Target, a fibronectin type III domain-containing protein from Paenibacillus: MQINSQYEGEVKPYKADIQFTKQLGWMRNQVAKTDKKWKFVSMHKGAYSSGDNASAESERVEFYRKYLIPVFDELGVDMVFEGHDHMYMRSFQMLNNVPIKNVITDEQGNVLNPKGTVYLMGNSAASKFYALNPDADTFFAAKNDQPNKKMFMDDSITRDVLNLHSYTAVKDKPLAVYDAYSIKRTDVKPGIVENPSAVRQSANRAVLSWKALASSSEPVRGYRIYEKNDKVSTNWSVYVPAVSGQTSYSYTLNGIDSAKAYNFVIKAVGIRSNSLPAEAGMQ

Starting minibinder: MSEELITVIRAGDIKIEIYFNEDEDKLIIYKYDENGNVTVYVDDDDDDDVIILVDDGLLPSLFND

Structure prediction before any mutation:
Amino acid sequence: MQINSQYEGEVKPYKADIQFTKQLGWMRNQVAKTDKKWKFVSMHKGAYSSGDNASAESERVEFYRKYLIPVFDELGVDMVFEGHDHMYMRSFQMLNNVPIKNVITDEQGNVLNPKGTVYLMGNSAASKFYALNPDADTFFAAKNDQPNKKMFMDDSITRDVLNLHSYTAVKDKPLAVYDAYSIKRTDVKPGIVENPSAVRQSANRAVLSWKALASSSEPVRGYRIYEKNDKVSTNWSVYVPAVSGQTSYSYTLNGIDSAKAYNFVIKAVGIRSNSLPAEAGMQ
Amino acid sequence: MSEELITVIRAGDIKIEIYFNEDEDKLIIYKYDENGNVTVYVDDDDDDDVIILVDDGLLPSLFND
């Protein structure tokens, strides 16, 4: 899936661009339906940059910080690779457009179970090196450099650990490590909801119900509902927020096809990952 | 020089290389599976924004190391 950031194609402000809204919905559905742990985004025109292109395109940057970044936060994206401004930048852990500077590290120096997303701009693997803008706001940057060398990044996942290395490359010399950053995630999936049920209430209406686990080692933020469909997959889902102290949940789904047999999926939504699916075939 | 390497993502025997071609404004992703087969994804509909999802299922095989 792609997020449309093409400048010439006009990403109209917010919801005037139906394609942008659909891409966000698609992204939410992909993350809701996957059981994969690590989430990366690659985008050319980023939301956190101190370069001249970001300054010249401030309206796009403000739009992304308002509408796109909150979605990355919601989905628990681990790292975003940005381009467009050819300089090296590694952000702080970012959440709600605010740098988290007081991260917890383990004995091996890994950032342990961070709450945010790291944004990375890898300079250039070619010879296009942009000067730093001394007037730019760098509130998001833990590292903001221009070494004037070819660079690329490497992200190695071993067990629960993601290791980022940024390298400088000089002809006829071994790669040199320029920067290193590591994240350890020990979060577990929330438990599967109990008693999933879907009952057709009328020709066009279904009522879904489920119970939260009485005891959970992982916080549950809410529940995601979607249709299990292998042929006519739709890019819709419903989100039901968790309510403190509530164990019984229901949701009324309107506008269903009177002639269709539905099979629904309910997942508990955790901080960084979702539960395995609970299936509710409609009765 | 038309393709510029952004990053490499490695997880067990799986490798994903992400390139950007500035002349064509295209994101190019090479995915190498555990057998060395290569799948190429090219984003040429519009911009280069993609989501890459990597499975933590590699943890059980890494624990056997």
């Amino acid at each position: 899936m792609q997020i449309n950031s093409q400048y010439e194609g006009e990403v109209k402000p917010y919801k005037a661009d139906i394609q942008f809204t659909k891409q966000l919905g698609w992204m939410r559905n992909q993350v809701a339906k996957t059981d994969k742990k690590w989430k990366f985004v690659s985008m050319h025109k980023g939301a956190y940059s101190s370069g001249d292109n970001a300054s010249a395109e401030s309206e796009r940057v403000e739009f992304y910080r308002k509408y796109l970044i909150p979605v990355f936060d919601e989905l628990g994206v681990d790292m975003v690779f940005e381009g467009h401004d050819h300089m090296y930048m590694r952000s702080f852990q970012m959440l709600n457009n605010v740098p988290i500077k007081n991260v917890i590290t383990d004995e091996q120096g890994n950032v342990l179970n961070p709450k945010g997303t790291v944004y990375l701009m890898g300079n250039s693997a070619a010879s296009k090196f942009y000067a730093l803008n001394p007037d730019a706001d760098t509130f998001f940057a833990a590292k903001n450099d221009q070494p004037n060398k070819k660079m690329f990044m490497d992200d190695s996942i071993t067990r629960d650990v993601l290791n980022l290395h940024s390298y400088t490359a000089v002809k006829d010399k071994p790669l040199a490590v320029y920067d290193a950053y590591s994240i350890k995630r020990t979060d577990v999936k929330p438990g599967i909801v109990e008693n999933p049920s879907a009952v057709r209430q009328s020709a066009n209406r279904a009522v879904l119900s489920w119970k939260a686990l009485a005891s959970s080692s992982e916080p549950v933020r809410g529940y995601r509902i979607y249709e299990k469909n292998d042929k006519v997959s739709t890019n819709w889902s419903v989100y039901v927020p968790a309510v403190s102290g509530q164990t019984s949940y229901s949701y009324t789904l309107n506008g269903i096809d009177s002639a269709k047999a539905y099979n629904f999926v309910i997942k508990a939504v955790g901080i960084r990952s979702n539960s395995l699916p609970a299936e509710a075939g409609m009765q | 020089m038309s393709e510029e390497l952004i990053t490499v993502i490695r997880a067990g025997d799986i490798k994903i290389e992400i390139y950007f071609n500035e002349d064509e404004d295209k994101l190019i992703i090479y995915k190498y599976d555990e057998n060395g087969n290569v799948t190429v994804y090219v984003d040429d509909d519009d911009d280069d924004d993609v989501i890459i999802l990597v499975d933590d299922g590699l943890l059980p095989s890494l624990f056997n190391d």

In the starting model, the binder's first strand pairs with target Met153 to Ile157, while its fifth strand and adjoining loop follow target Lys37 to Ser42. Structures and binding effects alike are computed, not measured. Each variant is built on, and compared with, the current lead, initially the starting minibinder. Replaced residues belong to the binder, and the residues they contact belong to the target.

## Variant 1

Q: Arg10 forms a salt bridge with target Asp154 and backbone bonds with Asp155 and Ile157; Asp49 touches Met43. What do p.Arg10Asn and p.Asp49Gln do?

A: They are predicted to destabilize the complex. The binder docks differently, with Asn10 making no lasting contact and Gln49 bonding to the backbone of target Glu82 and Gly122. Losing the charge pair may contribute.

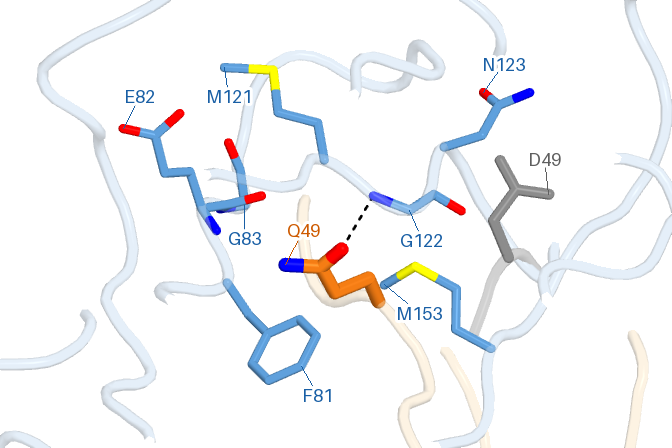
Replacement p.Asp49Gln near target Glu82 and Gly122, old binder overlaid on the new pose (old side chain gray, new orange, target residues blue). Each close-up shows one of several predicted models, with close polar atoms joined by dashes; some don't hold up in repeat predictions, and the text doesn't count them.

## Variant 2

Q: Thr7 touches target Phe81 and hydrogen-bonds to Met153 and Asp155; Asp43 has no steady partner. How does p.Thr7Val with p.Asp43Pro fare?

A: It ranks about level, and the lead stays. Val7 lacks the hydrogen-bonding hydroxyl but rests against target Phe81 and Met153, whose nonpolar side chains may compensate. Pro43 makes no contact.

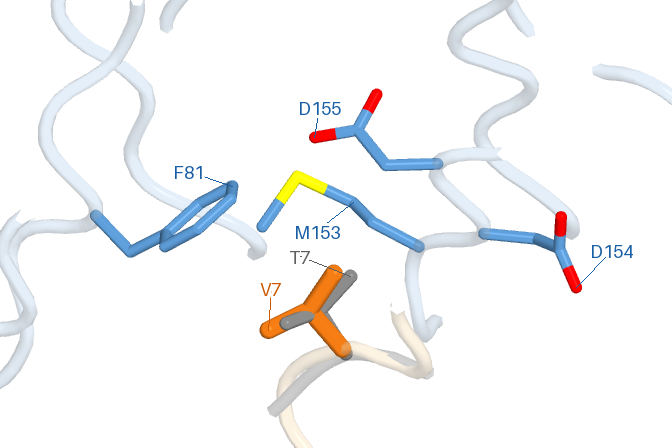
Replacement p.Thr7Val beside target Phe81, Met153 and Asp155.

## Variant 3

Q: Neither Met1 nor Asp46 steadily touches the target. What follows from p.Met1Trp and p.Asp46Asn?

A: Predicted binding is essentially unchanged, so neither is kept. The binder moves somewhat, but both positions remain outside the interface, probably explaining the tolerance.

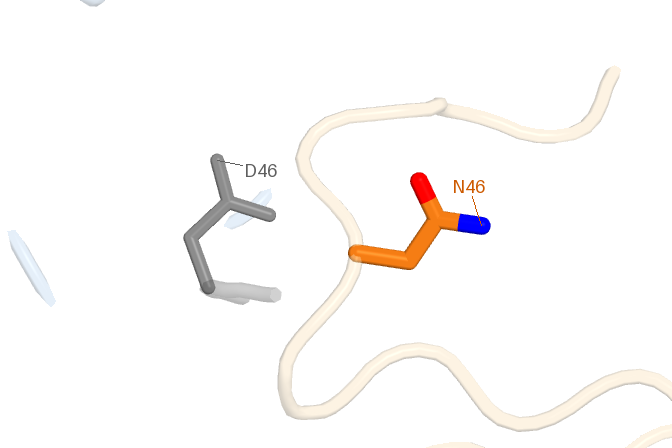
Replacement p.Asp46Asn, old binder overlaid on the new pose, with no target residue close enough to draw.

## Variant 4

Q: Glu4 hydrogen-bonds to target Ser124 and Ala125; Glu22 bonds to His86 and pairs with Lys128. What about p.Glu4Gln with p.Glu22Ala?

A: The result is a predicted loss. Gln4 only rests against target Ala125, and Ala22 loses its partners. The carboxylates probably anchor this polar patch, though their separate contributions are unknown.

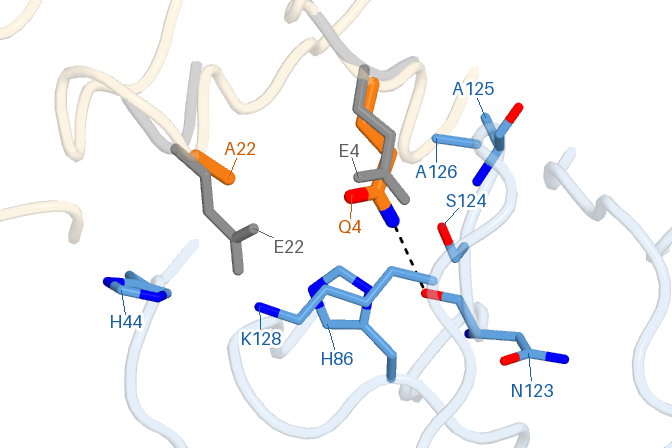
Replacements p.Glu4Gln and p.Glu22Ala near target His86, Ser124, Ala125 and Lys128.

## Variant 5

Q: Arg10 pairs with target Asp154, and Val50 shares a backbone bond with Ser42. Where do p.Arg10Val and p.Val50Thr lead?

A: This variant is expected to be a weaker binder. In a different docking arrangement, Val10 is disengaged and Thr50 bonds to the backbone of target Gly122 and Met151. Both arginine replacements accompany a relocated binder, suggesting that its salt bridge helps position the strand.

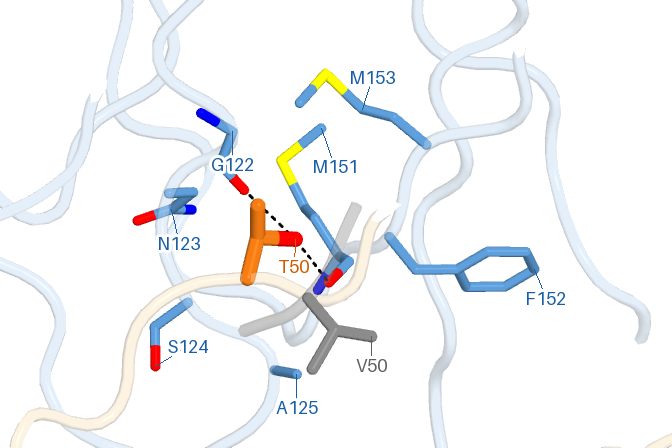
Replacement p.Val50Thr near target Gly122, Ser124 and Met151, old binder overlaid on the new pose.

## Variant 6

Q: Val8 makes backbone bonds with target Met153 and Asp155; Ile51 touches Met27. How do p.Val8His and p.Ile51Trp compare?

A: The pair ranks lower. His8 adds contacts with target Phe152 and Asp154, and Trp51 reaches Val41, but binder Ile6 loses its backbone bond to target Met153. The added bulk may disturb strand pairing.

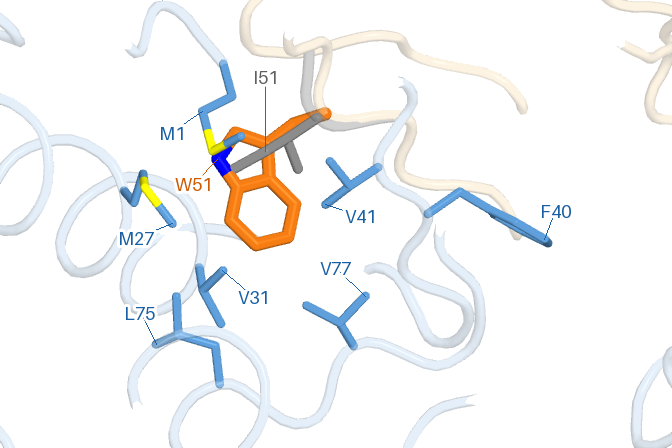
Replacement p.Ile51Trp near target Met27 and Val41.

## Variant 7

Q: Met1 has no regular partner, while Ile51 leans on target Met27. What comes of p.Met1Leu and p.Ile51Val?

A: Neither gain nor loss is predicted, and the lead stands. Leu1 stays free and Val51 just grazes target Phe40 and Val41, suggesting that the Met27 contact is dispensable here.

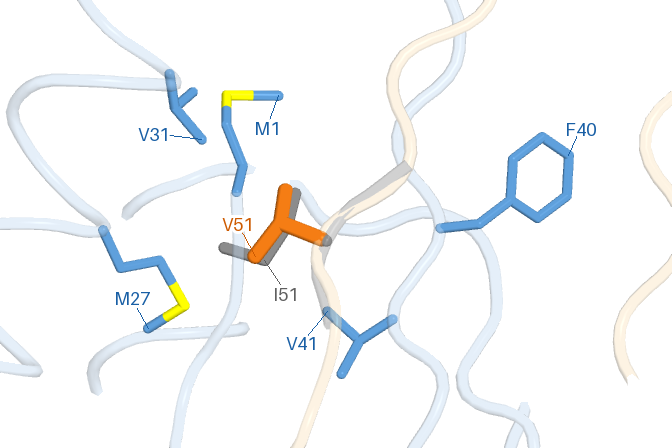
Replacement p.Ile51Val near target Met27, Phe40 and Val41.

## Variant 8

Q: Val50 bonds to the backbone of target Ser42, and Ile51 meets Met27. What happens with p.Val50Gln and p.Ile51Phe?

A: A weaker binder is expected. The binder slides, Phe51 settles against target Trp26, and Gln50 scarcely reaches that residue, giving up the Ser42 bond. Aromatic bulk at 51 may fit poorly, though glutamine could also be responsible.

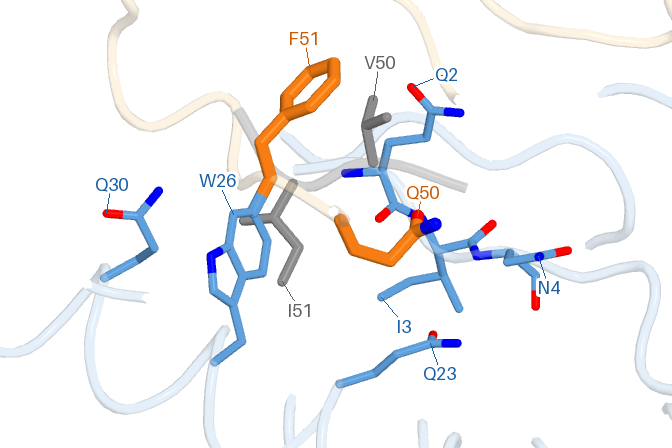
Replacements p.Ile51Phe and p.Val50Gln near target Trp26, old binder overlaid on the new pose.

## Variant 9

Q: Val54 makes backbone bonds with target Lys37 and Trp38 and touches Phe40 and Ile157; Phe63 has no steady contact. What do p.Val54Asp and p.Phe63Leu bring?

A: They are predicted to stabilize the complex, and this becomes the current lead. Asp54 hydrogen-bonds to target Thr34 and lies against Lys36, while Leu63 remains unengaged. The fifth strand repositions, losing earlier backbone bonds but bringing binder Val50 against target Met27, Leu68 and Phe72. That hydrophobic contact, and an acid beside a lysine, may explain the gain.

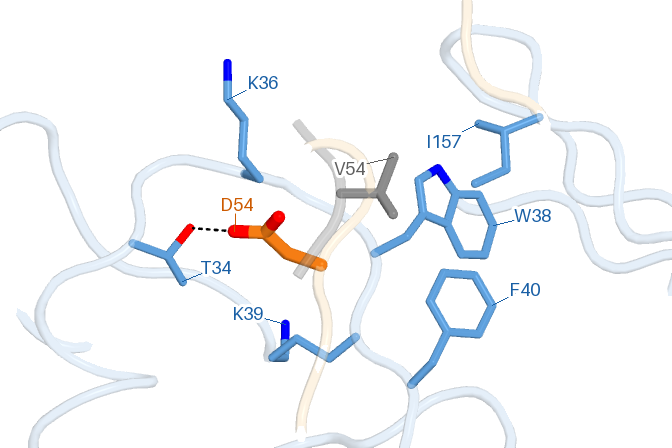
Replacement p.Val54Asp near target Thr34, Lys36 and Phe40.

## Variant 10

Q: Thr7 still touches target Phe81 and bonds to Met153 and Asp155; Ile52 now meets Met27 and Val31. How do p.Thr7Val and p.Ile52Leu fare?

A: This variant ranks higher and takes over as lead. Val7 keeps the nonpolar contacts, and Leu52 lies against target Trp26 and Met27. Leucine's shape may suit this helix face, since Val7 earlier appeared in a neutral variant, but the background has changed too.

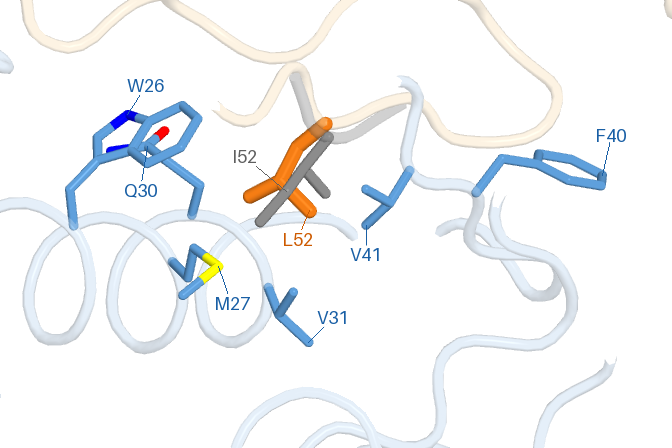
Replacement p.Ile52Leu beside target Trp26, Met27 and Val31.

## Variant 11

Q: Ala11 touches target Ile157, and Leu27 only brushes Ser42. What is the effect of p.Ala11Val with p.Leu27His?

A: There is a predicted gain, and both are carried forward. Val11 offers target Ile157 more nonpolar surface, while His27 hydrogen-bonds to Ser42 and touches Met43, using a polar ring where leucine could form no such bond. Either or both could help.

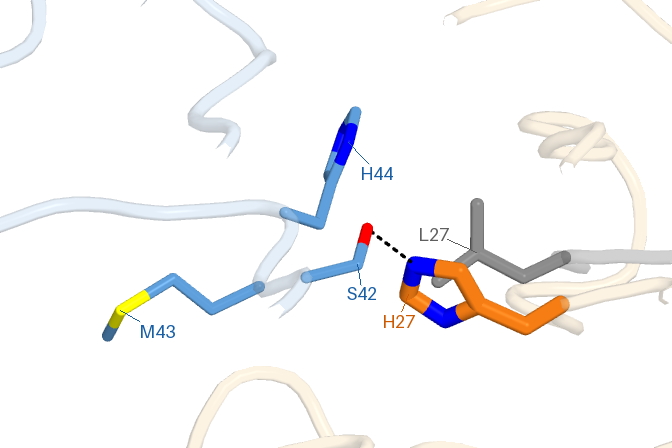
Replacement p.Leu27His beside target Ser42, Met43 and His44.

## Variant 12

Q: Val50 now nestles against target Val41, Leu68 and Phe72; Asp55 bonds to the backbone of Lys37 and Trp38. What do p.Val50Ile and p.Asp55Ala do?

A: Together they are predicted to destabilize the complex. Ile50 touches target Met43 and Leu68, leaving Val41 and Phe72, and Ala55 loses the hydrogen bonds. Both a poorer fit and the missing polar group are plausible causes.

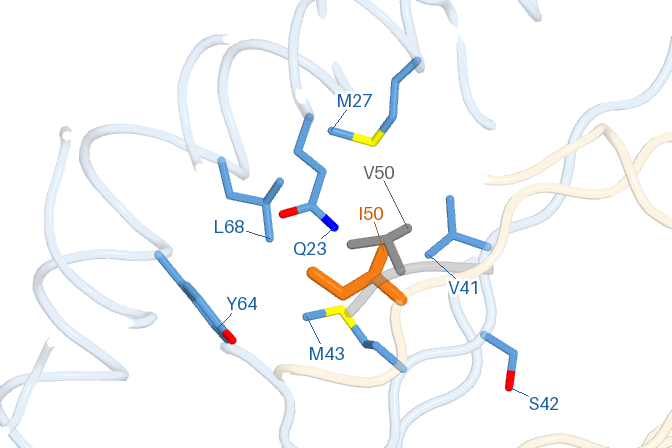
Replacement p.Val50Ile near target Val41, Met43 and Leu68.

## Variant 13

Q: Val8 pairs with the backbone of target Met153 and Asp155, and Asp55 with that of Lys37 and Trp38. What about p.Val8Ile with p.Asp55Ala?

A: This combination ranks lower. Ile8 keeps its bonds and adds contact with target Phe152, whereas Ala55 merely skims Lys36 and Trp38. Alanine, shared with the previous variant, is the likelier cause.

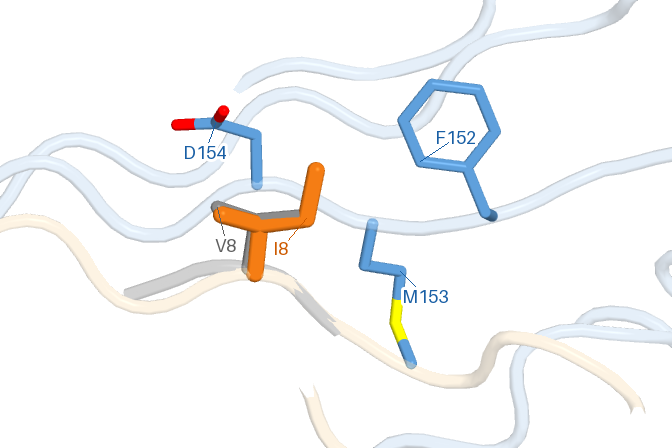
Replacement p.Val8Ile beside target Phe152, Met153 and Asp154.

## Variant 14

Q: Starting from those same backbone contacts at Val8 and Asp55, how do p.Val8Tyr and p.Asp55Gln perform?

A: Predicted binding holds roughly steady, leaving the lead in place. Tyr8 retains the strand pairing and touches target Phe152 and Asp154. Gln55 preserves the bonds to Lys37 and Trp38, suggesting that hydrogen bonding matters more there than charge.

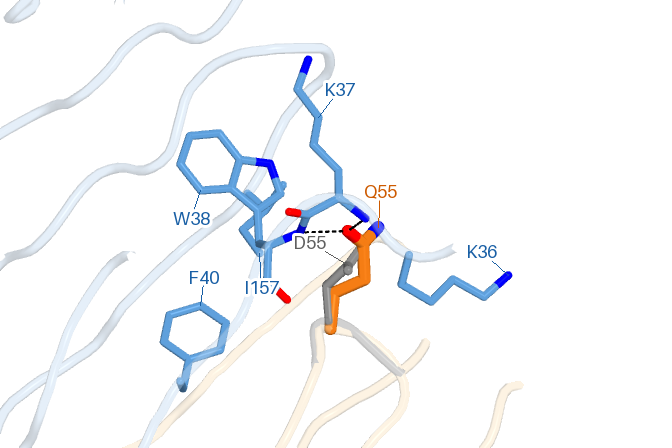
Replacement p.Asp55Gln beside target Lys36, Lys37 and Trp38.

## Variant 15

Q: Asp48 hydrogen-bonds to target Tyr64, and Asp55 holds Lys37 and Trp38. What follows from p.Asp48Val and p.Asp55Glu?

A: The predicted loss is large. Neither new residue keeps a steady contact, and as the binder moves, its Val50 leaves target Leu68 and Phe72. Valine cannot replace the Tyr64 bond; because the similarly sized Gln55 was tolerated, glutamate's length alone is an unlikely explanation.

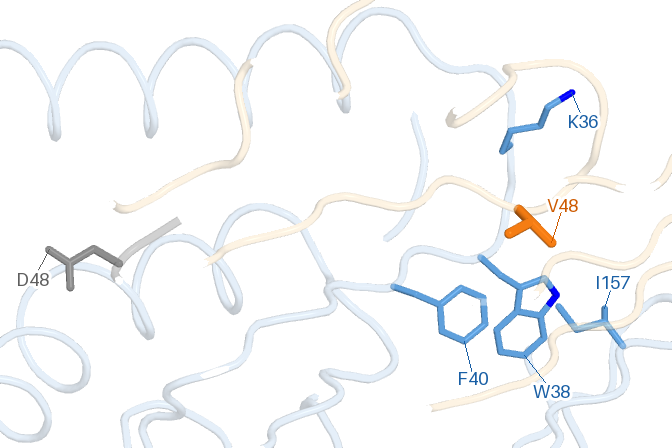
Replacement p.Asp48Val, old binder overlaid on the new pose, with target Lys36, Trp38, Phe40 and Ile157 drawn.

## What the target wants

The best design is variant 11, which ranks far higher than the start and has a confidently predicted interface. It carries p.Thr7Val, p.Ala11Val, p.Leu27His, p.Ile52Leu, p.Val54Asp and p.Phe63Leu.

Final sequence: MSEELIVVIRVGDIKIEIYFNEDEDKHIIYKYDENGNVTVYVDDDDDDDVILLDDDGLLPSLLND

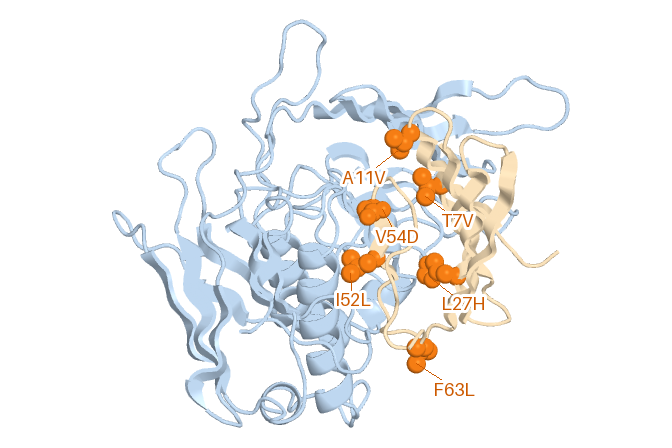
The final complex, target pale blue and binder pale orange, with side chains that differ from the start as orange spheres.

The predictions favor backbone pairing along target Met153 to Ile157 and Trp38 to Ser42, supported by modest aliphatic side chains: binder Val7 against target Phe81, Val11 against Ile157, Val50 against Leu68 and Phe72, and Leu52 against Trp26 and Met27.

They also favor matched polar partners: binder Arg10 for target Asp154, Glu4 for Ser124, Glu22 for His86 and Lys128, His27 for Ser42, Asp48 for Tyr64, Asp54 for Thr34, and aspartate or glutamine at 55 for the Lys37 and Trp38 backbone.

Because replacements came in pairs, individual preferences remain inferences. The predictions argue against removing the charges at binder positions 4, 10, 22 and 48, replacing Val50, placing aromatics at 51, or using alanine, and possibly glutamate, at 55.